User: How can a binder hold a site that combines an exposed strand edge, a hydrophobic patch and scattered charges? The target is a GGDEF domain-containing protein from an unclassified Elioraea, and the design is a 94-residue minibinder.

Target: MERDPVTGLCTRRTLQRRLERRLDALGAEGVPGALILCDLEMFGAIVERYGTAAGEAALRLAAEAIRSAVRAIDTVARIEGGRFAVLLGRIPADQALAIAARISTAVRSRRLKWQDASVPIAVSVGIASYASGEEAAALLARHSGDTAVPG

Starting binder: QKRPGNFSFLIPAGLSDEEIERIVKKRLEGLVKQLKKEDSFAIVRLVLLPQRDKKKKDKDEEENKKKLKLLEKLKDKYGKKYKDKVELKVKELN

Structure prediction before any mutation:
């Protein structure tokens, strides 16, 4: 399993392969899954103002907060930059929204302590329900806007 | 025939009006760009996460109502702009 060296989370590649397996299995079982898509707000501004090391600390803080809001069986990955994804298995839509809200609150409850600064962090959160016949790369591209990920 | 995709964007009510529109605009632009490449359609819910501070209940309810009205305006604005690719809906998370 590939791990992101900054956060220790799964990589985009690992999450995409797990999503592919779930999409392949889904048609036989009927209950759709959900993909939660998180963007760390102002990540570029943190790096610009406080430097790369502060940006990495913000990523680690966000990663810890996201993991605290989900279960061990859920896959949490860093996709690229300040973008994260959570792969939920078979789950009702209302429960997926509740988890997404819990993620938003968990990240928002943290403040990055960097030298003498206390920097608020937050993620913007989207949820994609997925069903049979969809492609994992397309679902992830709808979040990131980039489809050029090697298969 | 393809079924429409289903997306929800979670919008905290505590964000400024400017920040809310920036998020909605950015996420819709990215999504619509990809839907055009796929030649597909999506239903998108703008889901308000209400403020629920018990000590400020009256202020929170008023702010939540104002932000729901903002989401309805954004739904109309961007639903019209992207009507060929998305159907927008507004929801408040209970």
């Amino acid at each position: 399993m590939e791990r992101d060296p900054v956060t220790g989370l799964c990589t985009r590649r690992t999450l995409q392969r797990r999503l592919e397996r779930r999409l392949d299995a889904l048609g036989a079982e009927g209950v759709p899954g959900a993909l939660i898509l998180c963007d760390l707000e102002m990540f570029g501004a943190i790096v610009e103002r406080y430097g790369t090391a502060a940006g990495e600390a913000a990523l680690r803080l966000a990663a810890e907060a996201i993991r605290s809001a989900v279960r061990a069986i859920d896959t949490v990955a860093r996709i690229e930059g300040g973008r994260f994804a959570v792969l939920l298995g078979r789950i009702p839509a209302d429960q997926a929204l509740a988890i997404a809200a819990r993620i938003s609150t968990a990240v928002r409850s943290r403040r990055l302590k960097w030298q003498d600064a206390s920097v608020p962090i937050a993620v913007s959160v989207g949820i994609a329900s997925y069903a049979s016949g969809e492609e994992a790369a397309a679902l992830l591209a709808r979040h990131s806007g980039d489809t050029a990920v090697p298969g | 025939q393809k079924r429409p995709g289903n997306f929800s964007f979670l919008i905290p009510a505590g964000l400024s009006d400017e920040e809310i529109e920036r998020i909605v605009k950015k996420r819709l632009e990215g999504l619509v760009k990809q839907l055009k490449k796929e030649d597909s359609f999506a239903i998108v819910r703008l889901v308000l996460l209400p403020q629920r501070d018990k000590k400020k209940k009256d202020k929170d309810e008023e702010e939540n109502k104002k932000k729901l009205k903002l989401l309805e305006k954004l739904k109309d604005k961007y639903g019209k702009k992207y009507k060929d690719k998305v159907e927008l809906k507004v929801k408040e998370l209970n």

Advisor: The binder's first strand pairs with the target backbone at Val125, Ile127 and Ser129. Its leucines and a valine meet the hydrophobic patch, while its first helix faces target Asp39, Glu41 and Arg142. All structures and binding outcomes here are computed, not measured.

User: Binder Gln34, in that helix, rests against target Ala141 and Arg142. Does Q34D impair binding?

Advisor: Yes, predicted binding is impaired. Aspartate hydrogen-bonds to the target's His143 backbone, but the old packing disappears, as does binder Arg22's salt bridge to target Glu41. The new bond probably cannot repay these losses.

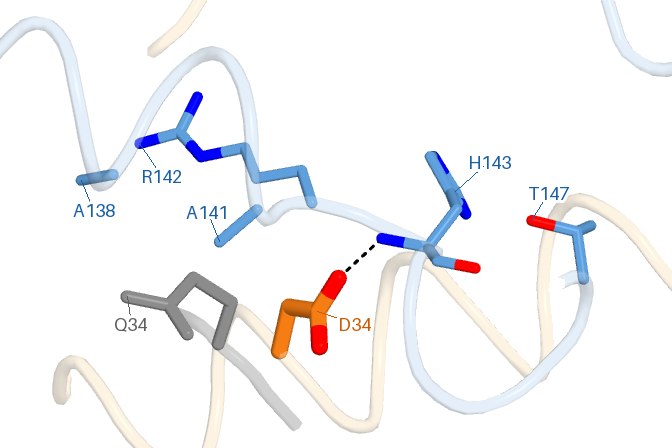
Q34D, with the old side chain gray, the new one orange, and target residues including Ala141, Arg142 and His143 blue. These views use one predicted model apiece and draw its polar contacts as dashes; the text counts only contacts that most of the models share.

User: Binder Ser8 pairs with target Ile127, Leu10 touches target Ala100, Ala101 and Val125, and Arg27 engages target Asp39 and Ser124. Would S8K+L10M+R27T be preferred over the parent sequence?

Advisor: No, the parent is predicted to bind far better. The binder sits differently, with Lys8 pairing with target Val125 and Ile127, Met10 with target Ile127, and Thr27 touching target Leu97. The strand pairing seems to slip, though no single mutation can be blamed.

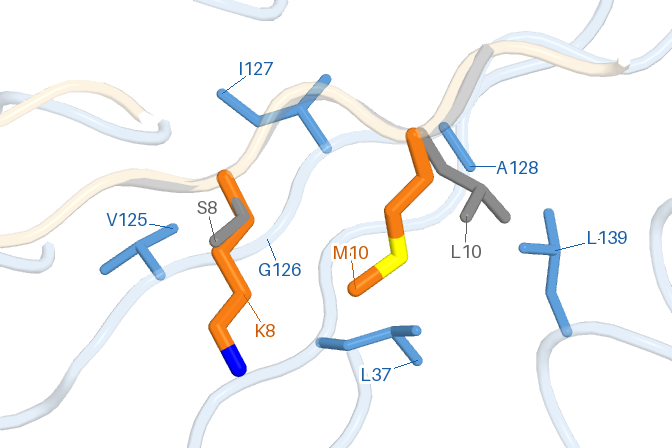
L10M and S8K near target Val125, Ile127 and Ala128, with the old binder overlaid on the new pose.

User: In which direction does L10T, at that leucine facing the target's alanines, push binding?

Advisor: Downward, in the prediction. Threonine keeps the backbone pairing with target Val125 and adds a hydrogen bond there, but loses the packing. It is probably too short and polar for this patch.

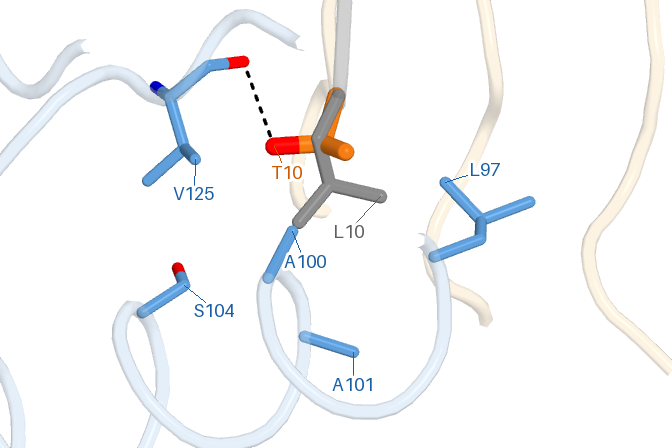
L10T beside target Ala100, Ala101 and Val125.

User: Will the target be bound less tightly after R27L, which replaces the binder's salt-bridge partner for target Asp39?

Advisor: Yes, less tightly, as modelled. The binder shifts, and its Leu27 lands on target Leu97. Leucine may favor a competing placement against the hydrophobic patch.

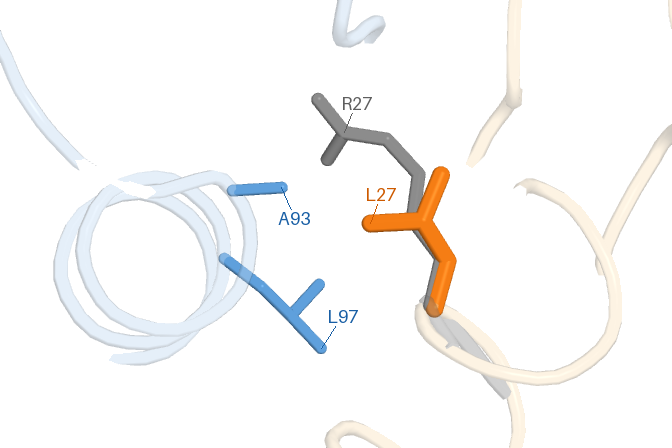
R27L near target Ala93 and Leu97, with the old binder overlaid on the new pose.

User: Leu31, in the binder's first helix, leans on target Arg142. Is L31D likely to strengthen binding?

Advisor: No, it is predicted to be neutral. Aspartate hydrogen-bonds to the target's His143 backbone, and binder Phe7 and Phe9 gain packing, which may offset losing the leucine.

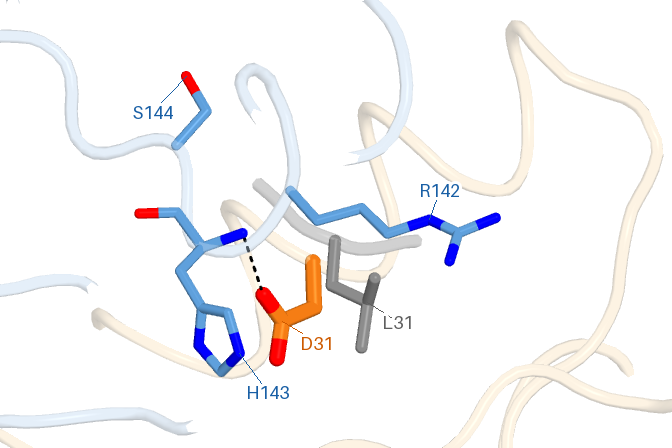
L31D beside target Arg142, His143 and Ser144.

User: Binder Ser40, in a loop, only grazes target Arg142. What does S40R do to the strength of the complex?

Advisor: It strengthens the modelled complex, so this mutant becomes the parent sequence. Arginine reaches target Glu134, forming a salt bridge that apparently outweighs repulsion from target Arg142.

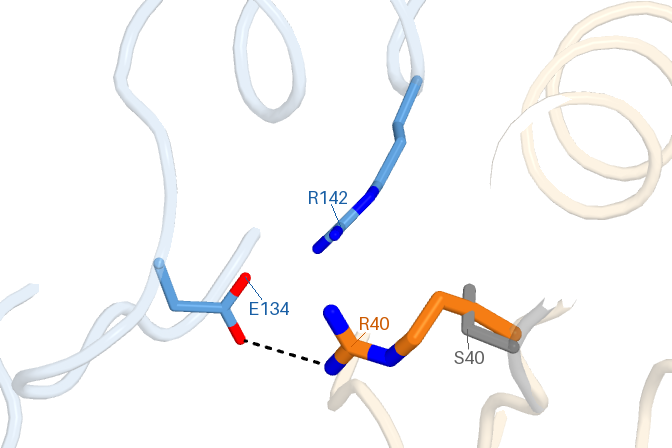
S40R with target Glu134 and Arg142.

User: Binder Phe7 lies against target Ala128 and Arg142, while binder Leu15 and Leu35 skim target Arg108 and Arg142, respectively. Does F7P+L15Y+L35F impair binding?

Advisor: Yes, predicted binding suffers badly. Tyr15 hydrogen-bonds to target Arg108 and Phe35 meets target Arg142, but Pro7 makes little contact, and binder Asn6 loses its pairing with target Ser129. Proline plausibly distorts the strand, although its effect is not isolated.

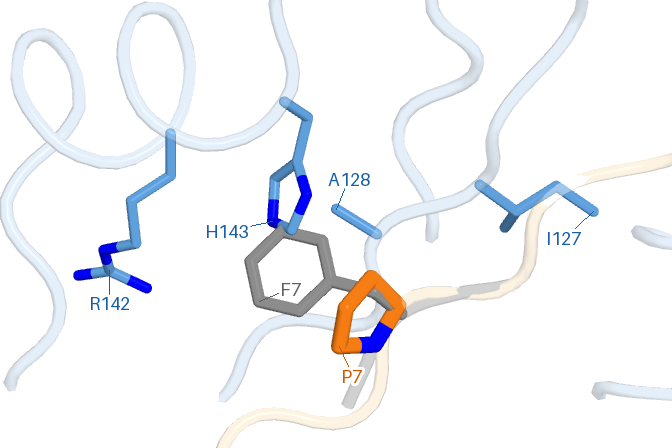
F7P near target Ile127, Ala128 and Arg142.

User: Binder Arg27 now hydrogen-bonds to target Leu37, Ser124 and His143, and Glu29 hardly reaches target Thr147. Would F7L+R27A+E29N, also replacing that strand phenylalanine, be preferred?

Advisor: No, the parent's computed binding is much better. The binder relocates, putting Leu7 on the target's hydrophobic patch and Ala27 by target Asp94 and Leu97, while Asn29 has no lasting contact. Shrinking two large interface residues may undermine the original placement.

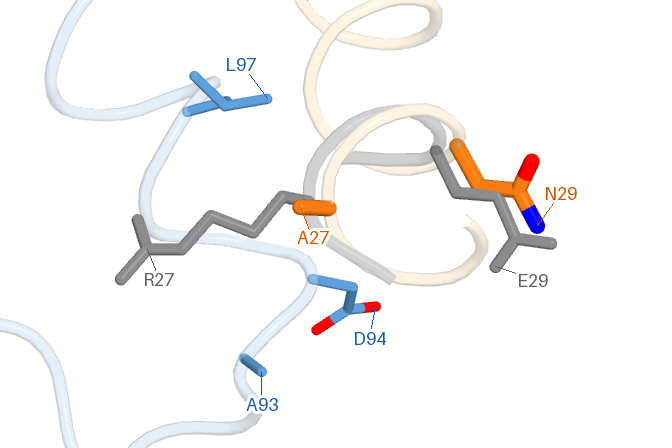
R27A and E29N with target Ala93, Asp94 and Leu97, the old binder overlaid on the new pose.

User: Binder Ser8 touches target Ile127, Lys26 target Gly145, and Gln34 target Ala141 and Arg142. In which direction does S8N+K26R+Q34A push binding?

Advisor: Downward, by prediction. Asn8 adds contact with target Leu97, and Arg26 forms salt bridges with target Asp39 and Glu41. However, Ala34 misses target Ala141, and binder Arg27 lets go of target Leu37 and Val125. Those losses may outweigh the gains.

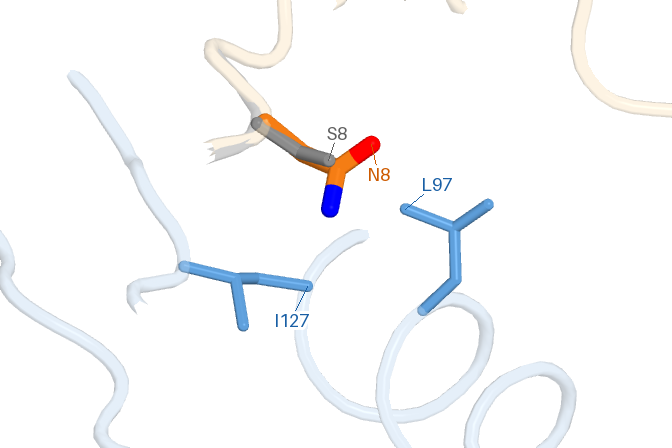
S8N beside target Leu97 and Ile127.

User: Binder Lys91, in the third strand, brushes target Leu97. With the Arg27 and Gln34 contacts also at stake, will the target be bound less tightly after R27L+Q34N+K91N?

Advisor: Yes, far less tightly in the prediction. The binder changes position, with Leu27 again on target Leu97, Asn34 on target Ala98, and Asn91 without a steady partner. This echoes R27L alone, though the other mutations may contribute.

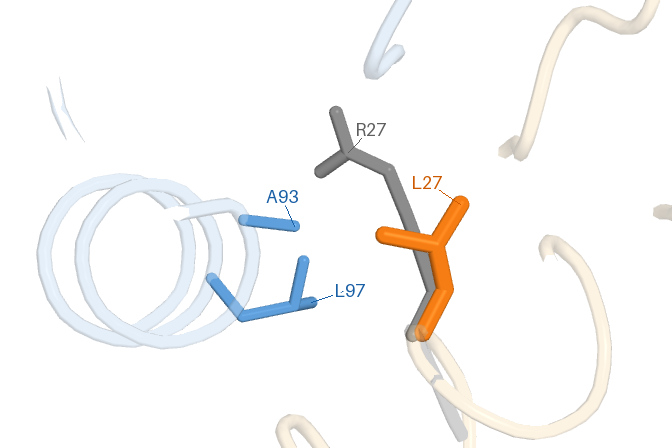
R27L by target Ala93 and Leu97, with the old binder overlaid on the new pose.

User: Binder Asn6 pairs through its backbone with target Ser129. Is N6I likely to strengthen binding?

Advisor: No, it is expected to weaken it. Isoleucine keeps the same hydrogen bond, so the contacts do not explain the decline.

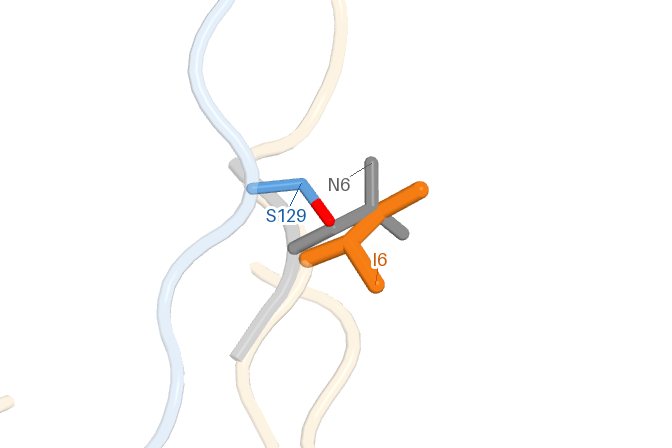
N6I beside target Ser129.

User: Binder Arg3, in a loop, grazes target Ala131 and Ser132. Phe7 still meets target Ala128 and Arg142, and Lys26 target Gly145. What does R3P+F7M+K26R do to the complex?

Advisor: It is predicted to strengthen it, and this mutant becomes the parent sequence. Met7 keeps phenylalanine's partners and adds target Ile127, Arg26 makes a backbone hydrogen bond with target Gly145, and Pro3 has no stable contact. Flexible methionine may fit better, but the credit belongs to the set.

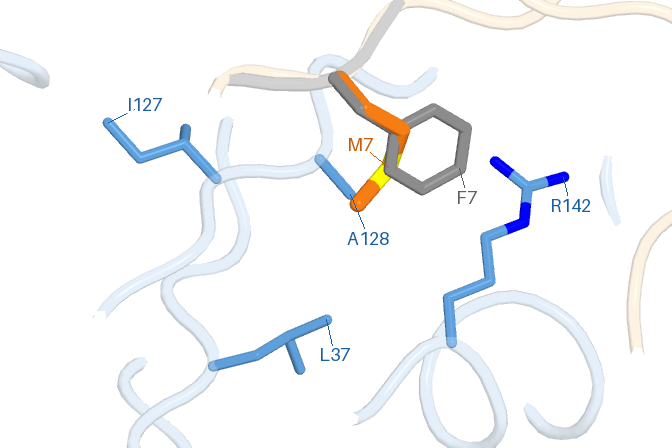
F7M among target Leu37, Ile127, Ala128 and Arg142.

User: Binder Leu10 still sits against target Ala100 and Ala101. Does L10H impair binding?

Advisor: Yes, predicted binding falls sharply. Histidine keeps those contacts and adds target Leu97 and Ile127, while binder Val47 loses its hold on target Leu97. Burying a polar ring among hydrophobic groups is probably costly.

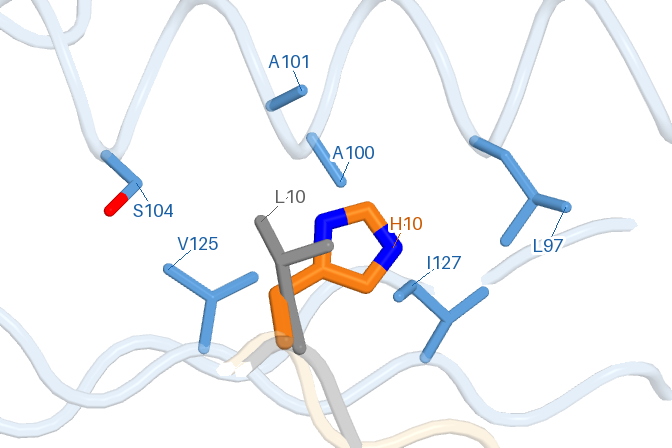
L10H among target Leu97, Ala100, Ala101 and Ile127.

User: Binder Ser8 pairs with target Ile127, while helix residues Gly30 and Leu35 lightly touch the target loop spanning Arg142 to Gly145. Would S8N+G30A+L35A be preferred?

Advisor: No, the parent is predicted to bind far better. Asn8 keeps the pairing, Ala30 remains marginal and Ala35 has no steady contact. Binder Arg27 loses hydrogen bonds to target Leu37 and Ser124, perhaps because the helix sits less well, but the cause is unclear.

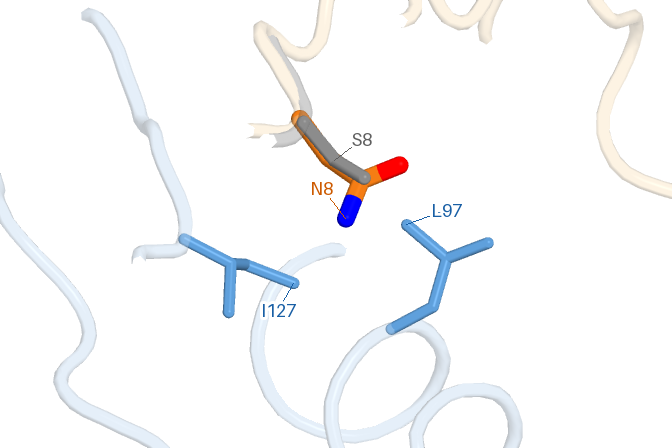
S8N near target Leu97 and Ile127.

User: Binder Arg27 now forms a salt bridge with target Asp39 and hydrogen bonds with target Leu37 and Ser124. In which direction does R27F push binding?

Advisor: Nowhere; predicted binding stays about level, and the parent is kept. Phenylalanine only skims target Arg142, His143 and Ser144, and binder Arg40 loses its salt bridge. Binder Phe9 gains packing against target Ser124 and Val125, which may compensate.

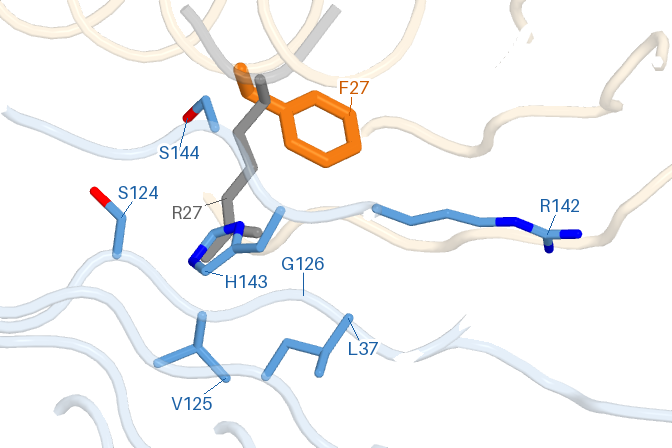
R27F near target Ser124, Arg142, His143 and Ser144.

User: Which design is best overall, and what does this target want?

Advisor: The best carries R3P+F7M+K26R+S40R. It is predicted to bind better than the start, with a confidently modelled interface.

Final binder: QKPPGNMSFLIPAGLSDEEIERIVKRRLEGLVKQLKKEDRFAIVRLVLLPQRDKKKKDKDEEENKKKLKLLEKLKDKYGKKYKDKVELKVKELN

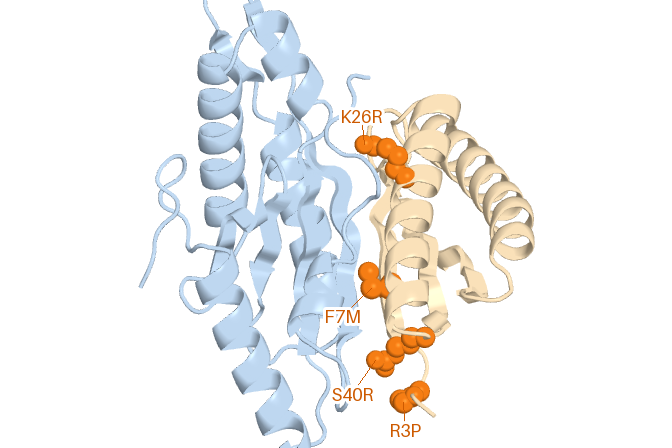
The final complex, with the target pale blue, the binder pale orange and side chains differing from the start as orange spheres.

The predictions favor a binder strand whose positions 6, 8 and 10 pair with target Ser129, Ile127 and Val125. They favor keeping Asn6 and Ser8, with methionine or phenylalanine at 7. Hydrophobic Leu10, alongside binder Val47, Leu49 and Leu93, covers the target helix around Leu97 and Ala101.

On the polar side, they favor binder Gln34 against target Ala141 and Arg142, and Arg40 reaching target Glu134. Binder position 31 tolerates leucine or aspartate. Position 27 accepts arginine or phenylalanine, suggesting that size matters more than charge there.

They disfavor polar residues at binder position 10, isoleucine at 6, aspartate at 34 and probably proline within the pairing strand. Smaller residues at 27 are also best avoided, since every mutant carrying one shifts position and has weaker predicted binding.